A helix that mixes greasy and charged side chains poses an awkward chemical problem. A binder has to cover the hydrocarbon closely enough to push water away, while leaving each nearby charge either a partner or a route to solvent. The site considered here, on an Asp23/Gls24 family envelope stress response protein from Cytobacillus, is such a surface, with phenylalanine, isoleucine and leucine set among lysine, arginine and glutamate.

The target sequence is: MEKRDVEKQKVRKFIISSIVESNIRYLQMDGAEEKVRLIRRSSEDIITRLDDQVIIEVRLSIRPYKEVLTDLMILQKQIIEDIRLLTGLRVGKVVLKIEHCSIDSIEKT

The starting design is an 89-residue helical minibinder: MSILDKIGEEVEEVVEKEEEDPERLRKLLKKFVKELAKEGDIDGERIAELAEGYMKHLSPEELREKMKEGLEVYKELKKEKKKKKKKKK

Backbone model:
Amino acid sequence: MEKRDVEKQKVRKFIISSIVESNIRYLQMDGAEEKVRLIRRSSEDIITRLDDQVIIEVRLSIRPYKEVLTDLMILQKQIIEDIRLLTGLRVGKVVLKIEHCSIDSIEKT
Amino acid sequence: MSILDKIGEEVEEVVEKEEEDPERLRKLLKKFVKELAKEGDIDGERIAELAEGYMKHLSPEELREKMKEGLEVYKELKKEKKKKKKKKK
């Protein structure tokens, strides 16, 4: 008996990862250096659980800048909104996990 | 042969030959994601809108990499469908 719909879960995870990746790329569209990125530049950094609600953990590397916290809050909200709008799935939470913080590029002024 | 199967074969071809035409890659990937989304009970038209905006900024290499990710999912779907047919009552 196949109680779980494994193939549907794999498709949904692929789509969700694509939405997350898209939002991260849009954050940096001004041609600026990658200040926020997936830590390994891989969909493996996006961990999705498909229970009654979608729960997502995104593993990030950042370079600090003045607006980084605000931009991460916007990123989180945008991911939630896009998943709900584009897939119709219920999103419980999106966790942005900062696993690496590089300090070599902090701007003066 | 399903529409998804026809598209999957074309995706395999363009990945294997390392297609460089970004317009061809974008159109094909959009179709692929749209049909894959149906297998997850996701509205393909909604996803196509996201894909169009996102893909405009991807290089041919990035487009082919995304196709490879989709192919892995597609191959798992085919494998599971074979298992279900073998377990028929």
């Amino acid at each position: 008996m196949e109680k779980r719909d494994v193939e549907k879960q794999k498709v949904r995870k692929f789509i969700i990862s694509s939405i997350v990746e898209s939002n991260i790329r849009y954050l940096q569209m001004d041609g600026a250096e990658e200040k926020v990125r997936l830590i390994r530049r891989s969909s493996e950094d996006i961990i999705t659980r498909l229970d009654d609600q979608v729960i997502i953990e995104v593993r990030l590397s950042i370079r600090p800048y003045k607006e980084v916290l605000t931009d991460l809050m916007i990123l989180q909200k945008q991911i939630i909104e896009d998943i709900r709008l584009l897939t119709g799935l219920r999103v419980g939470k999106v966790v942005l996990k900062i696993e690496h913080c590089s300090i070599d590029s902090i701007e003066k002024t | 042969m399903s529409i998804l199967d026809k598209i999957g074969e074309e995706v395999e071809e363009v990945v294997e030959k390392e297609e460089e035409d970004p317009e061809r890659l974008r159109k094909l990937l959009k179709k692929f994601v749209k049909e894959l989304a149906k297998e997850g009970d996701i509205d393909g038209e909604r996803i196509a809108e996201l894909a169009e905006g996102y893909m405009k900024h991807l290089s041919p290499e990035e487009l082919r990499e995304k196709m490879k990710e989709g192919l892995e999912v597609y191959k798992e779907l085919k494998k599971e469908k074979k298992k279900k047919k073998k377990k028929k009552k």

Every interface described here is a computer model, and every effect on binding is predicted by evaluating those models, with nothing measured.

At the start, the binder's second helix lies against target Phe14, and the loop after it meets target Lys8 and Arg12. The third helix runs across the target's Ile15, Ile19 and Leu86 toward its Arg25 and Tyr26. The fourth follows the target from Arg25 back past Phe14 to Glu7. Each candidate is made from the best design so far, called the baseline, and is compared with it.

The first candidate, V73Y in the fourth helix, is predicted to bind far more weakly. The binder's Val73 nestles among target Lys10, Val11 and Phe14, and with tyrosine there the binder can no longer be placed reliably on the target. A likely reading is that a space suited to a small branched side chain cannot hold a phenol ring.

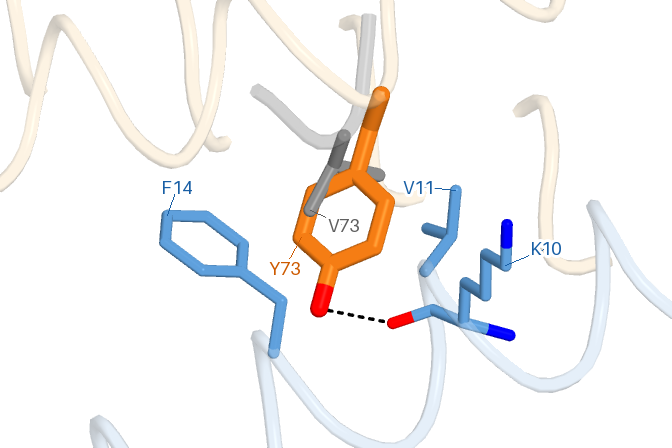
V73Y is shown with the old side chain in gray, the new one in orange, and target Lys10, Val11 and Phe14 in blue. In every panel, a dashed line is a polar contact in that particular model; only those that persist from model to model count as bonds in the text.

K84R, near the end of the same helix, ranks about level with the baseline. Lysine forms a salt bridge with target Glu7, and arginine keeps it while also coming close to the positive charge of target Arg4. Either cation seems able to do this job, and the edit is not kept.

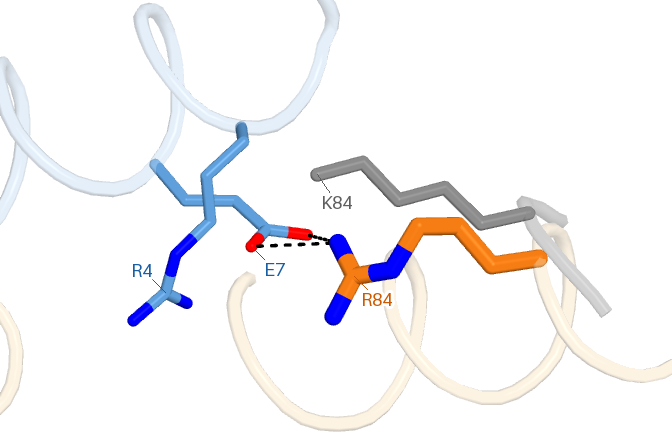
K84R is shown beside target Arg4 and Glu7.

In the third helix, Y54F is expected to leave affinity essentially unchanged. The binder's Tyr54 rests against target Glu21, Ser22 and Arg25 and has a backbone hydrogen bond to Tyr26. Phenylalanine covers the same stretch, with packing against Tyr26 in place of that bond, which suggests that the hydroxyl adds little. Tyrosine stays.

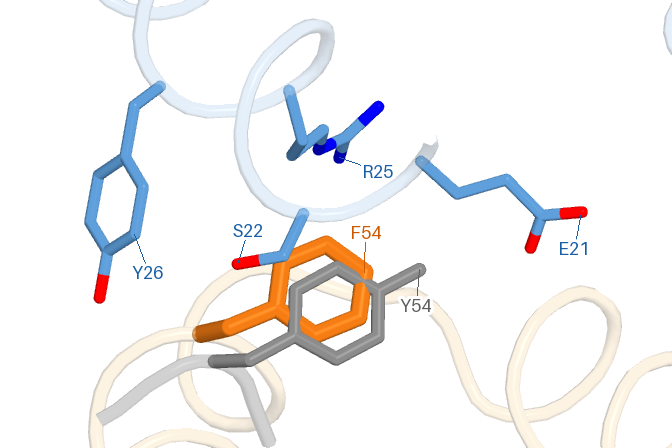
Y54F appears with target Glu21, Ser22, Arg25 and Tyr26.

H57N, at the end of the third helix, also makes no real difference to the ranking. Asparagine preserves the backbone hydrogen bond to target Arg25 but gives up histidine's contact with Met29. A bond made through the backbone can survive a change of side chain, and the lost contact appears to be worth little.

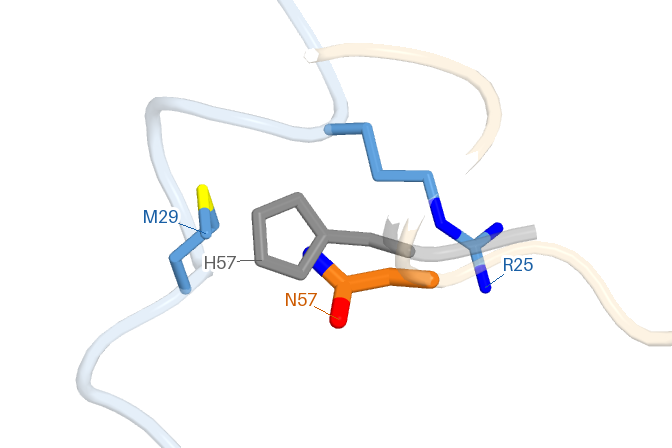
H57N is drawn next to target Arg25 and Met29.

G40K/K66S edits the second and fourth helices together and ranks far worse. In the baseline, Gly40 makes a backbone hydrogen bond to target Arg12. The binder's Lys66 lies along target Phe14 and Ser18, hydrogen bonds to that serine and pairs with Glu21. The candidate yields no trustworthy bound arrangement. A long lysine could crowd the close approach that glycine allows, and serine lacks the reach and charge of Lys66, so either edit or both could be responsible.

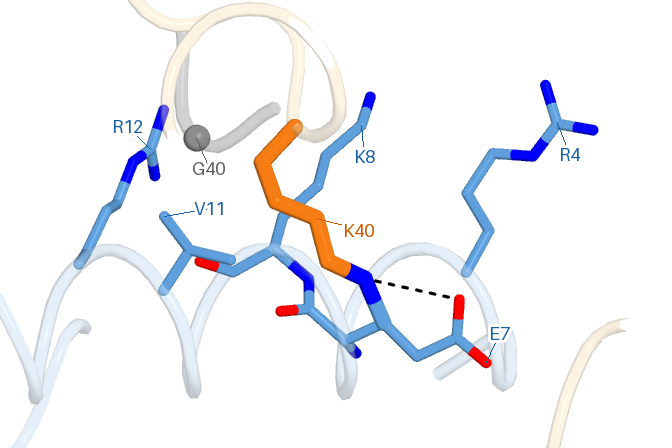
G40K is shown among target Arg4, Glu7, Lys8, Val11 and Arg12.

R46V, early in the third helix, is expected to reduce affinity. The binder's Arg46 both touches target Leu86 and donates a hydrogen bond to the backbone of Leu85. Valine retains the Leu86 contact, but its side chain has no donor. Binder Val33 also loses its contact with target Phe14, and binder Leu50 with Ile19. The arginine's hydrogen bond may therefore help to seat the binder as a whole.

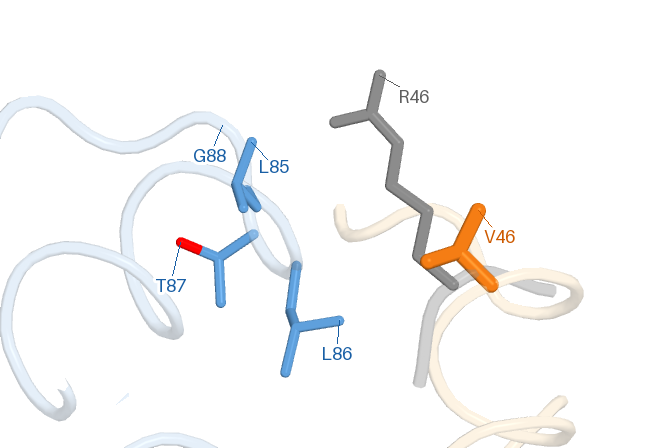
R46V is shown with target Leu85, Leu86, Thr87 and Gly88.

The pair E39D/E69Q, in the second and fourth helices, is predicted to bind more weakly. Binder residue 39 only grazes target Lys8 and Val11, whichever acid it carries. Gln69 stays against target Phe14 and removes a close approach between Glu69 and the like-charged target Glu21, which looks helpful on paper. However, binder Val33 slips off Phe14 and Tyr54 off target Arg25. The local contacts do not explain the result, and it cannot be assigned to one edit.

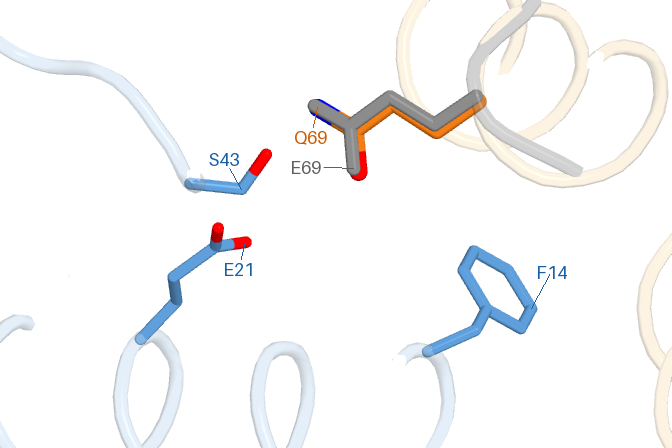
E69Q appears alongside target Phe14, Glu21 and Ser43.

D41F/K66V, which changes the loop after the second helix and a position in the fourth, is expected to reduce affinity sharply. The binder's Asp41 forms salt bridges with target Lys8 and Arg12, while Lys66 bonds to Ser18 and Glu21. Neither hydrophobic replacement can make such interactions, and no dependable complex emerges. Both candidates that remove Lys66 fare badly, which hints that it matters, although each carries another edit that could account for the damage.

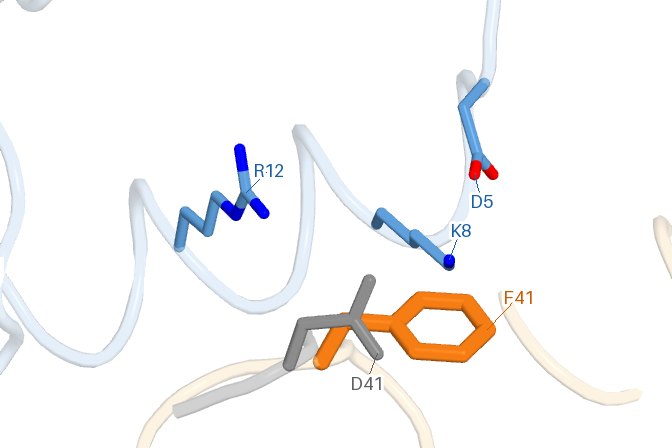
D41F is laid onto the earlier design's pose, with target Asp5, Lys8 and Arg12.

I47K, in the third helix, ranks worse than the baseline. Isoleucine sits against target Ile15 and Leu86, whereas lysine finds no lasting contact with the target. Binder Val33 and Tyr54 also lose their packing on Phe14 and Arg25, respectively. Taking a charged amine out of water is costly, and this greasy patch probably offers nothing in return.

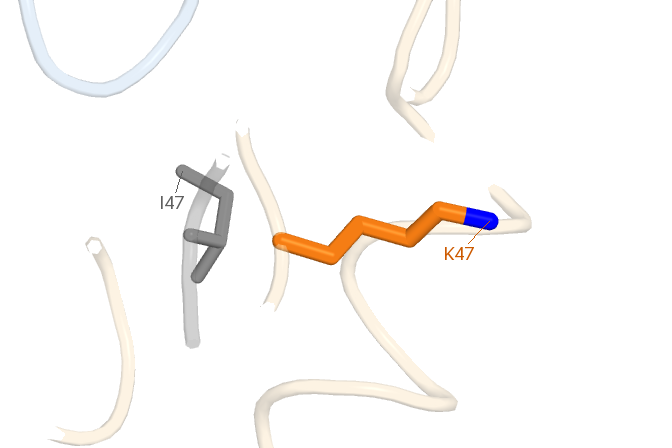
I47K is shown with the old binder laid onto the new pose and no target residue near enough to draw.

With E76Q in the fourth helix, predicted binding holds steady. The salt bridge to target Lys10 becomes a hydrogen bond, and the side chain still lies against that lysine. Farther along, binder Lys87 comes near the like charge of target Lys3. A neutral polar partner seems adequate for Lys10, but the starting design remains the baseline.

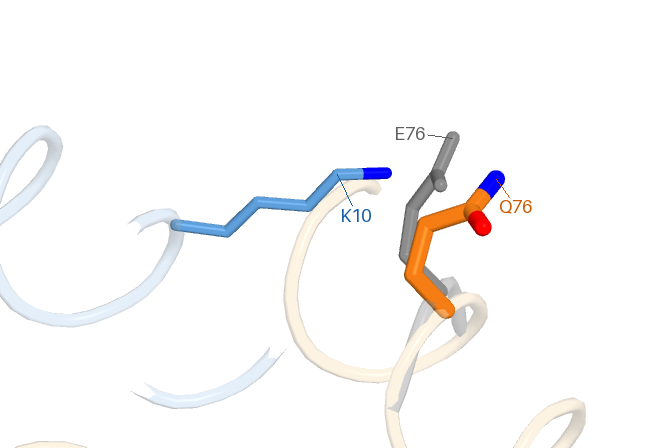
E76Q is drawn beside target Lys10.

One residue along, L77V is predicted to bind more tightly. Leucine touches target Glu7 and Val11, while the shorter valine reaches only Glu7. The surrounding contacts shift as well: binder Leu36 picks up Val11, while Val33 leaves target Phe14 and Leu50 leaves Ile19. The smaller side chain may let the helices settle differently, though the contacts alone do not make the gain obvious. Val77 is carried forward in the new baseline.

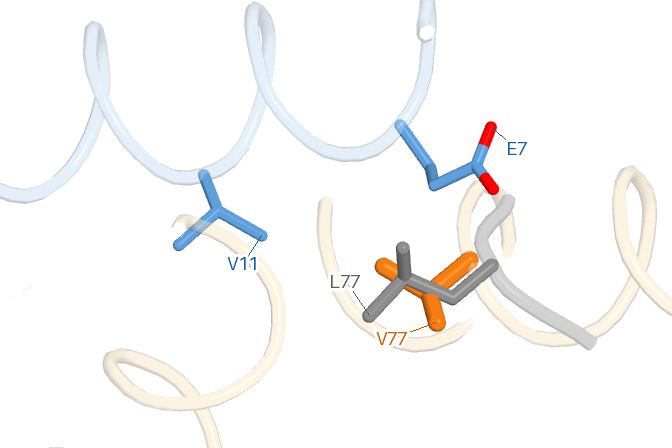
L77V is shown with target Glu7 and Val11.

L50F, in the middle of the third helix, ranks far better. In the current baseline, Leu50 touches only target Leu86. Phenylalanine keeps that contact and extends to Ser18, Ile19 and Ser22, although binder Tyr54 loses its packing against Arg25. The broad ring appears to fill a space between two target segments that leucine leaves partly empty. The baseline now carries L50F/L77V.

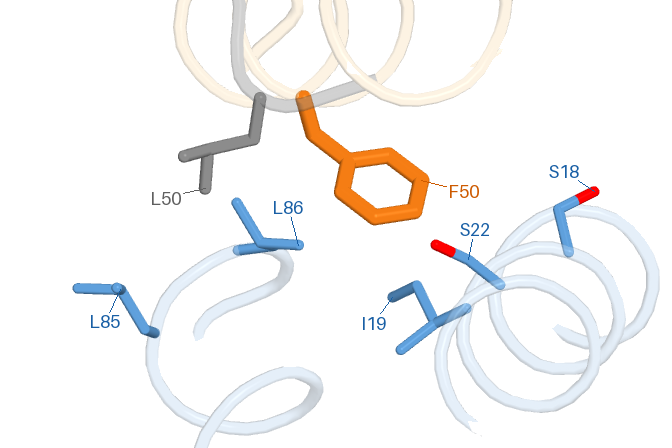
L50F appears among target Ser18, Ile19, Ser22, Leu85 and Leu86.

At the same position, F50I is predicted to bind much more weakly. Isoleucine gives up target Ser18, Ile19 and Ser22 and touches only Leu86, just as leucine does. All three side chains are hydrophobic, so greasiness alone seems insufficient, and the advantage probably lies in the reach and flat shape of the ring. Phe50 stays.

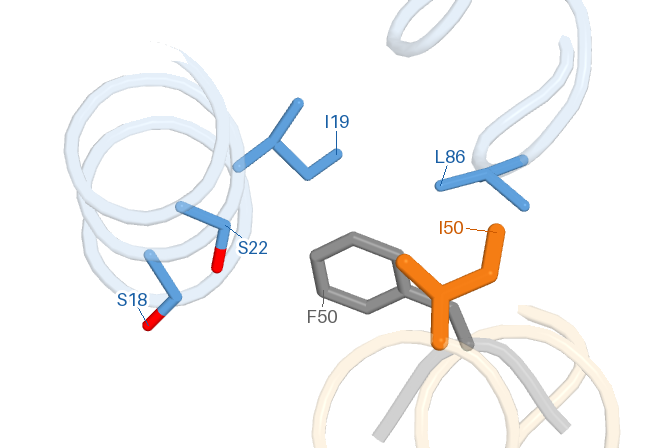
F50I is drawn with target Ser18, Ile19, Ser22 and Leu86.

Y54A/E80D, spanning the third and fourth helices, ranks about the same as the baseline. By this stage the binder's Tyr54 rests only on target Ser22, and alanine just brushes Ser22 and Tyr26. Asp80, like the glutamate it replaces, lies against the similarly charged target Glu7, while binder Val77 and Lys84 lose their contacts with that residue. Unless the two edits offset each other, the ring at position 54 contributes much less than the one at 50. Neither edit is retained.

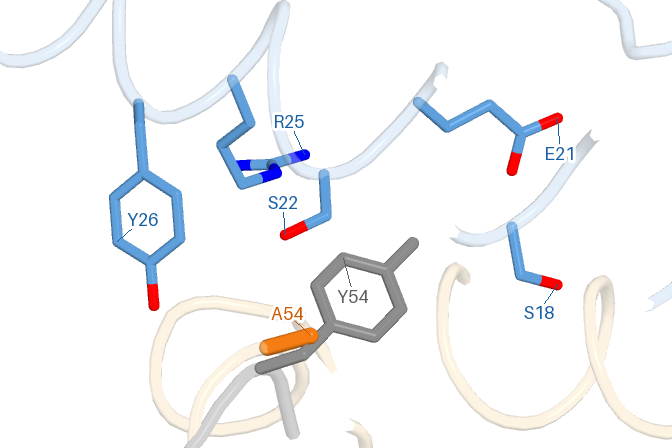
Y54A is shown with target Ser18, Glu21, Ser22, Arg25 and Tyr26.

K84R, now made on the L50F/L77V baseline, has no appreciable effect on expected affinity. Lysine and arginine each form the salt bridge from the fourth helix to target Glu7, so the chemistry is conserved and the baseline stands.

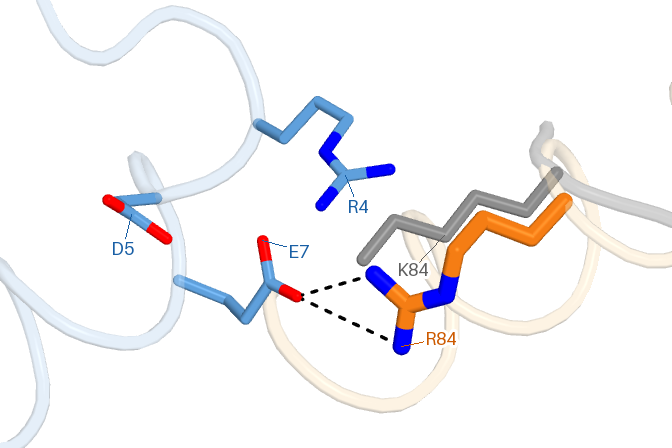
K84R appears near target Arg4, Asp5 and Glu7.

I42L/H57M, with one edit in the loop before the third helix and one at that helix's far end, is expected to enhance affinity. Leu42 touches the same target residues as isoleucine does: Arg12, Ile15 and Thr87. His57 in this baseline lies against target Tyr26 and Met29, and methionine keeps both while adding packing and a backbone hydrogen bond to Arg25. Elsewhere, binder Arg46 regains contact with target Leu86, Asp41 loses its salt bridge to Arg12, and Gly53 loses its backbone hydrogen bond to Tyr26.

A flexible, nonpolar methionine plausibly molds well to an aromatic ring, another methionine and the hydrocarbon stem of an arginine. Still, leucine could fit better without changing partners, and neither edit is tested alone. Both join the baseline.

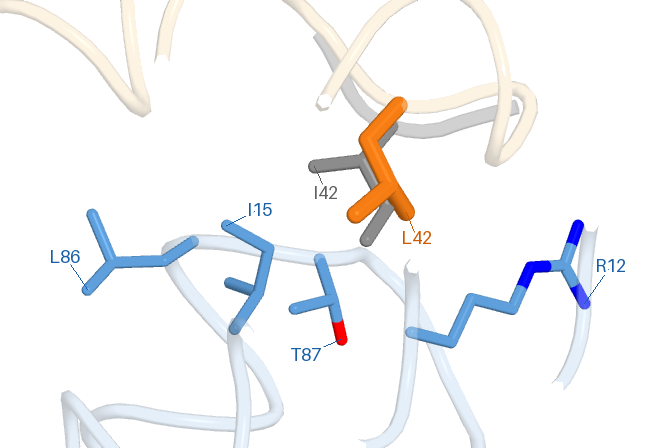
I42L is shown among target Arg12, Ile15, Leu86 and Thr87.

On this updated baseline, K84R leaves the ranking much as it is. Here the binder's Lys84 only skims target Arg4, whereas arginine forms salt bridges with Asp5 and Glu7. The new pairs bring no clear benefit, perhaps because charges near the end of a helix are already well served by water. Lysine is kept.

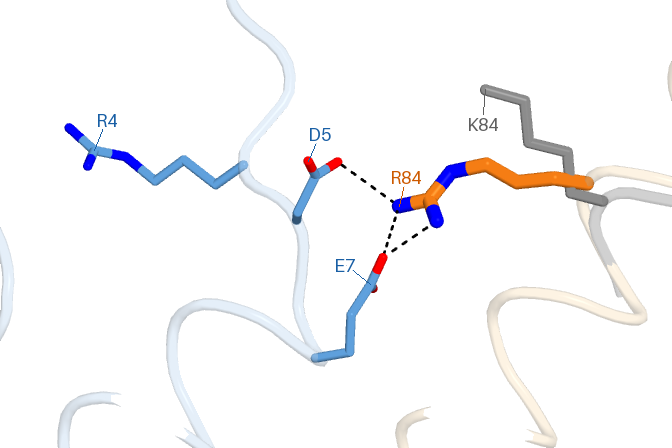
K84R is drawn alongside target Arg4, Asp5 and Glu7.

G44P/Y54F, both in the third helix, is predicted to bind about as tightly as the baseline. Binder position 44 makes no persistent contact with the target as either glycine or proline. Phe54 loses the tyrosine's hydrogen bond to target Glu21, keeps its packing on Glu21 and Ser22, and adds Ser18. Binder Met57 also reaches target Ser22, and Leu58 reaches Arg25. The extra packing may simply balance the lost bond, and the edits are not adopted.

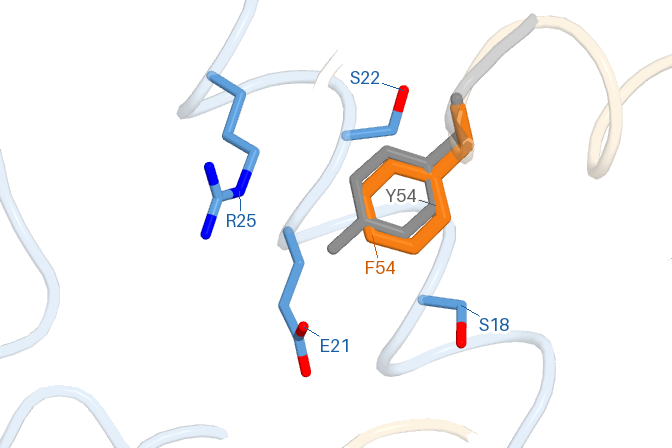
Y54F appears with target Ser18, Glu21, Ser22 and Arg25.

The best design overall carries I42L/L50F/H57M/L77V. It ranks far better than the starting design, and its interface is modelled with confidence.

Its sequence is: MSILDKIGEEVEEVVEKEEEDPERLRKLLKKFVKELAKEGDLDGERIAEFAEGYMKMLSPEELREKMKEGLEVYKEVKKEKKKKKKKKK

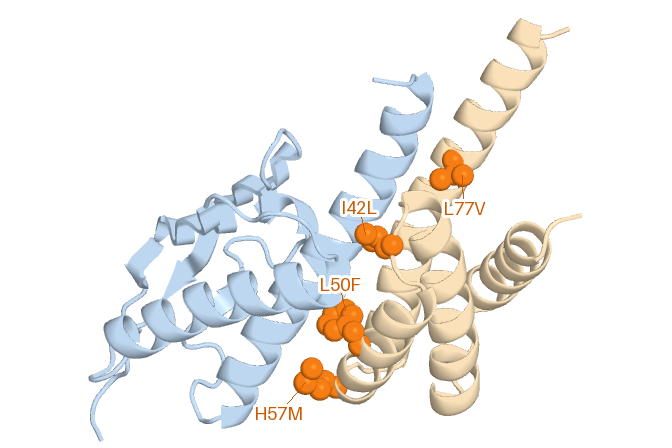
The whole final complex is shown with the target in pale blue, the binder in pale orange, and the side chains that differ from the start as orange spheres.

For this target, the predictions favor a closely fitted hydrophobic center. The clearest preference is for phenylalanine at binder position 50, spanning target Ser18, Ile19, Ser22 and Leu86. Beside it, they favor a nonpolar residue at 47 against Ile15 and Leu86, and an arginine at 46 that can reach the backbone of Leu85. Leucine at 42 and methionine at 57 are favored as a pair. Where the fourth helix passes target Glu7, Val11 and Phe14, compact side chains do best, with valine preferred to tyrosine at 73 and to leucine at 77.

Around that center, the models support keeping the binder's small Gly40, acidic Asp41 and long, positive Lys66, as well as Glu39 and Glu69, though all of that evidence comes from paired edits. Positions 54, 76, 80 and 84 tolerate the replacements tried, and extra salt bridges at 84 bring no clear predicted gain. The changes to avoid are a bulky ring at 73, a lysine at 47, a leucine or isoleucine in place of the ring at 50, and short side chains where Arg46 and Lys66 reach across to polar partners on the target.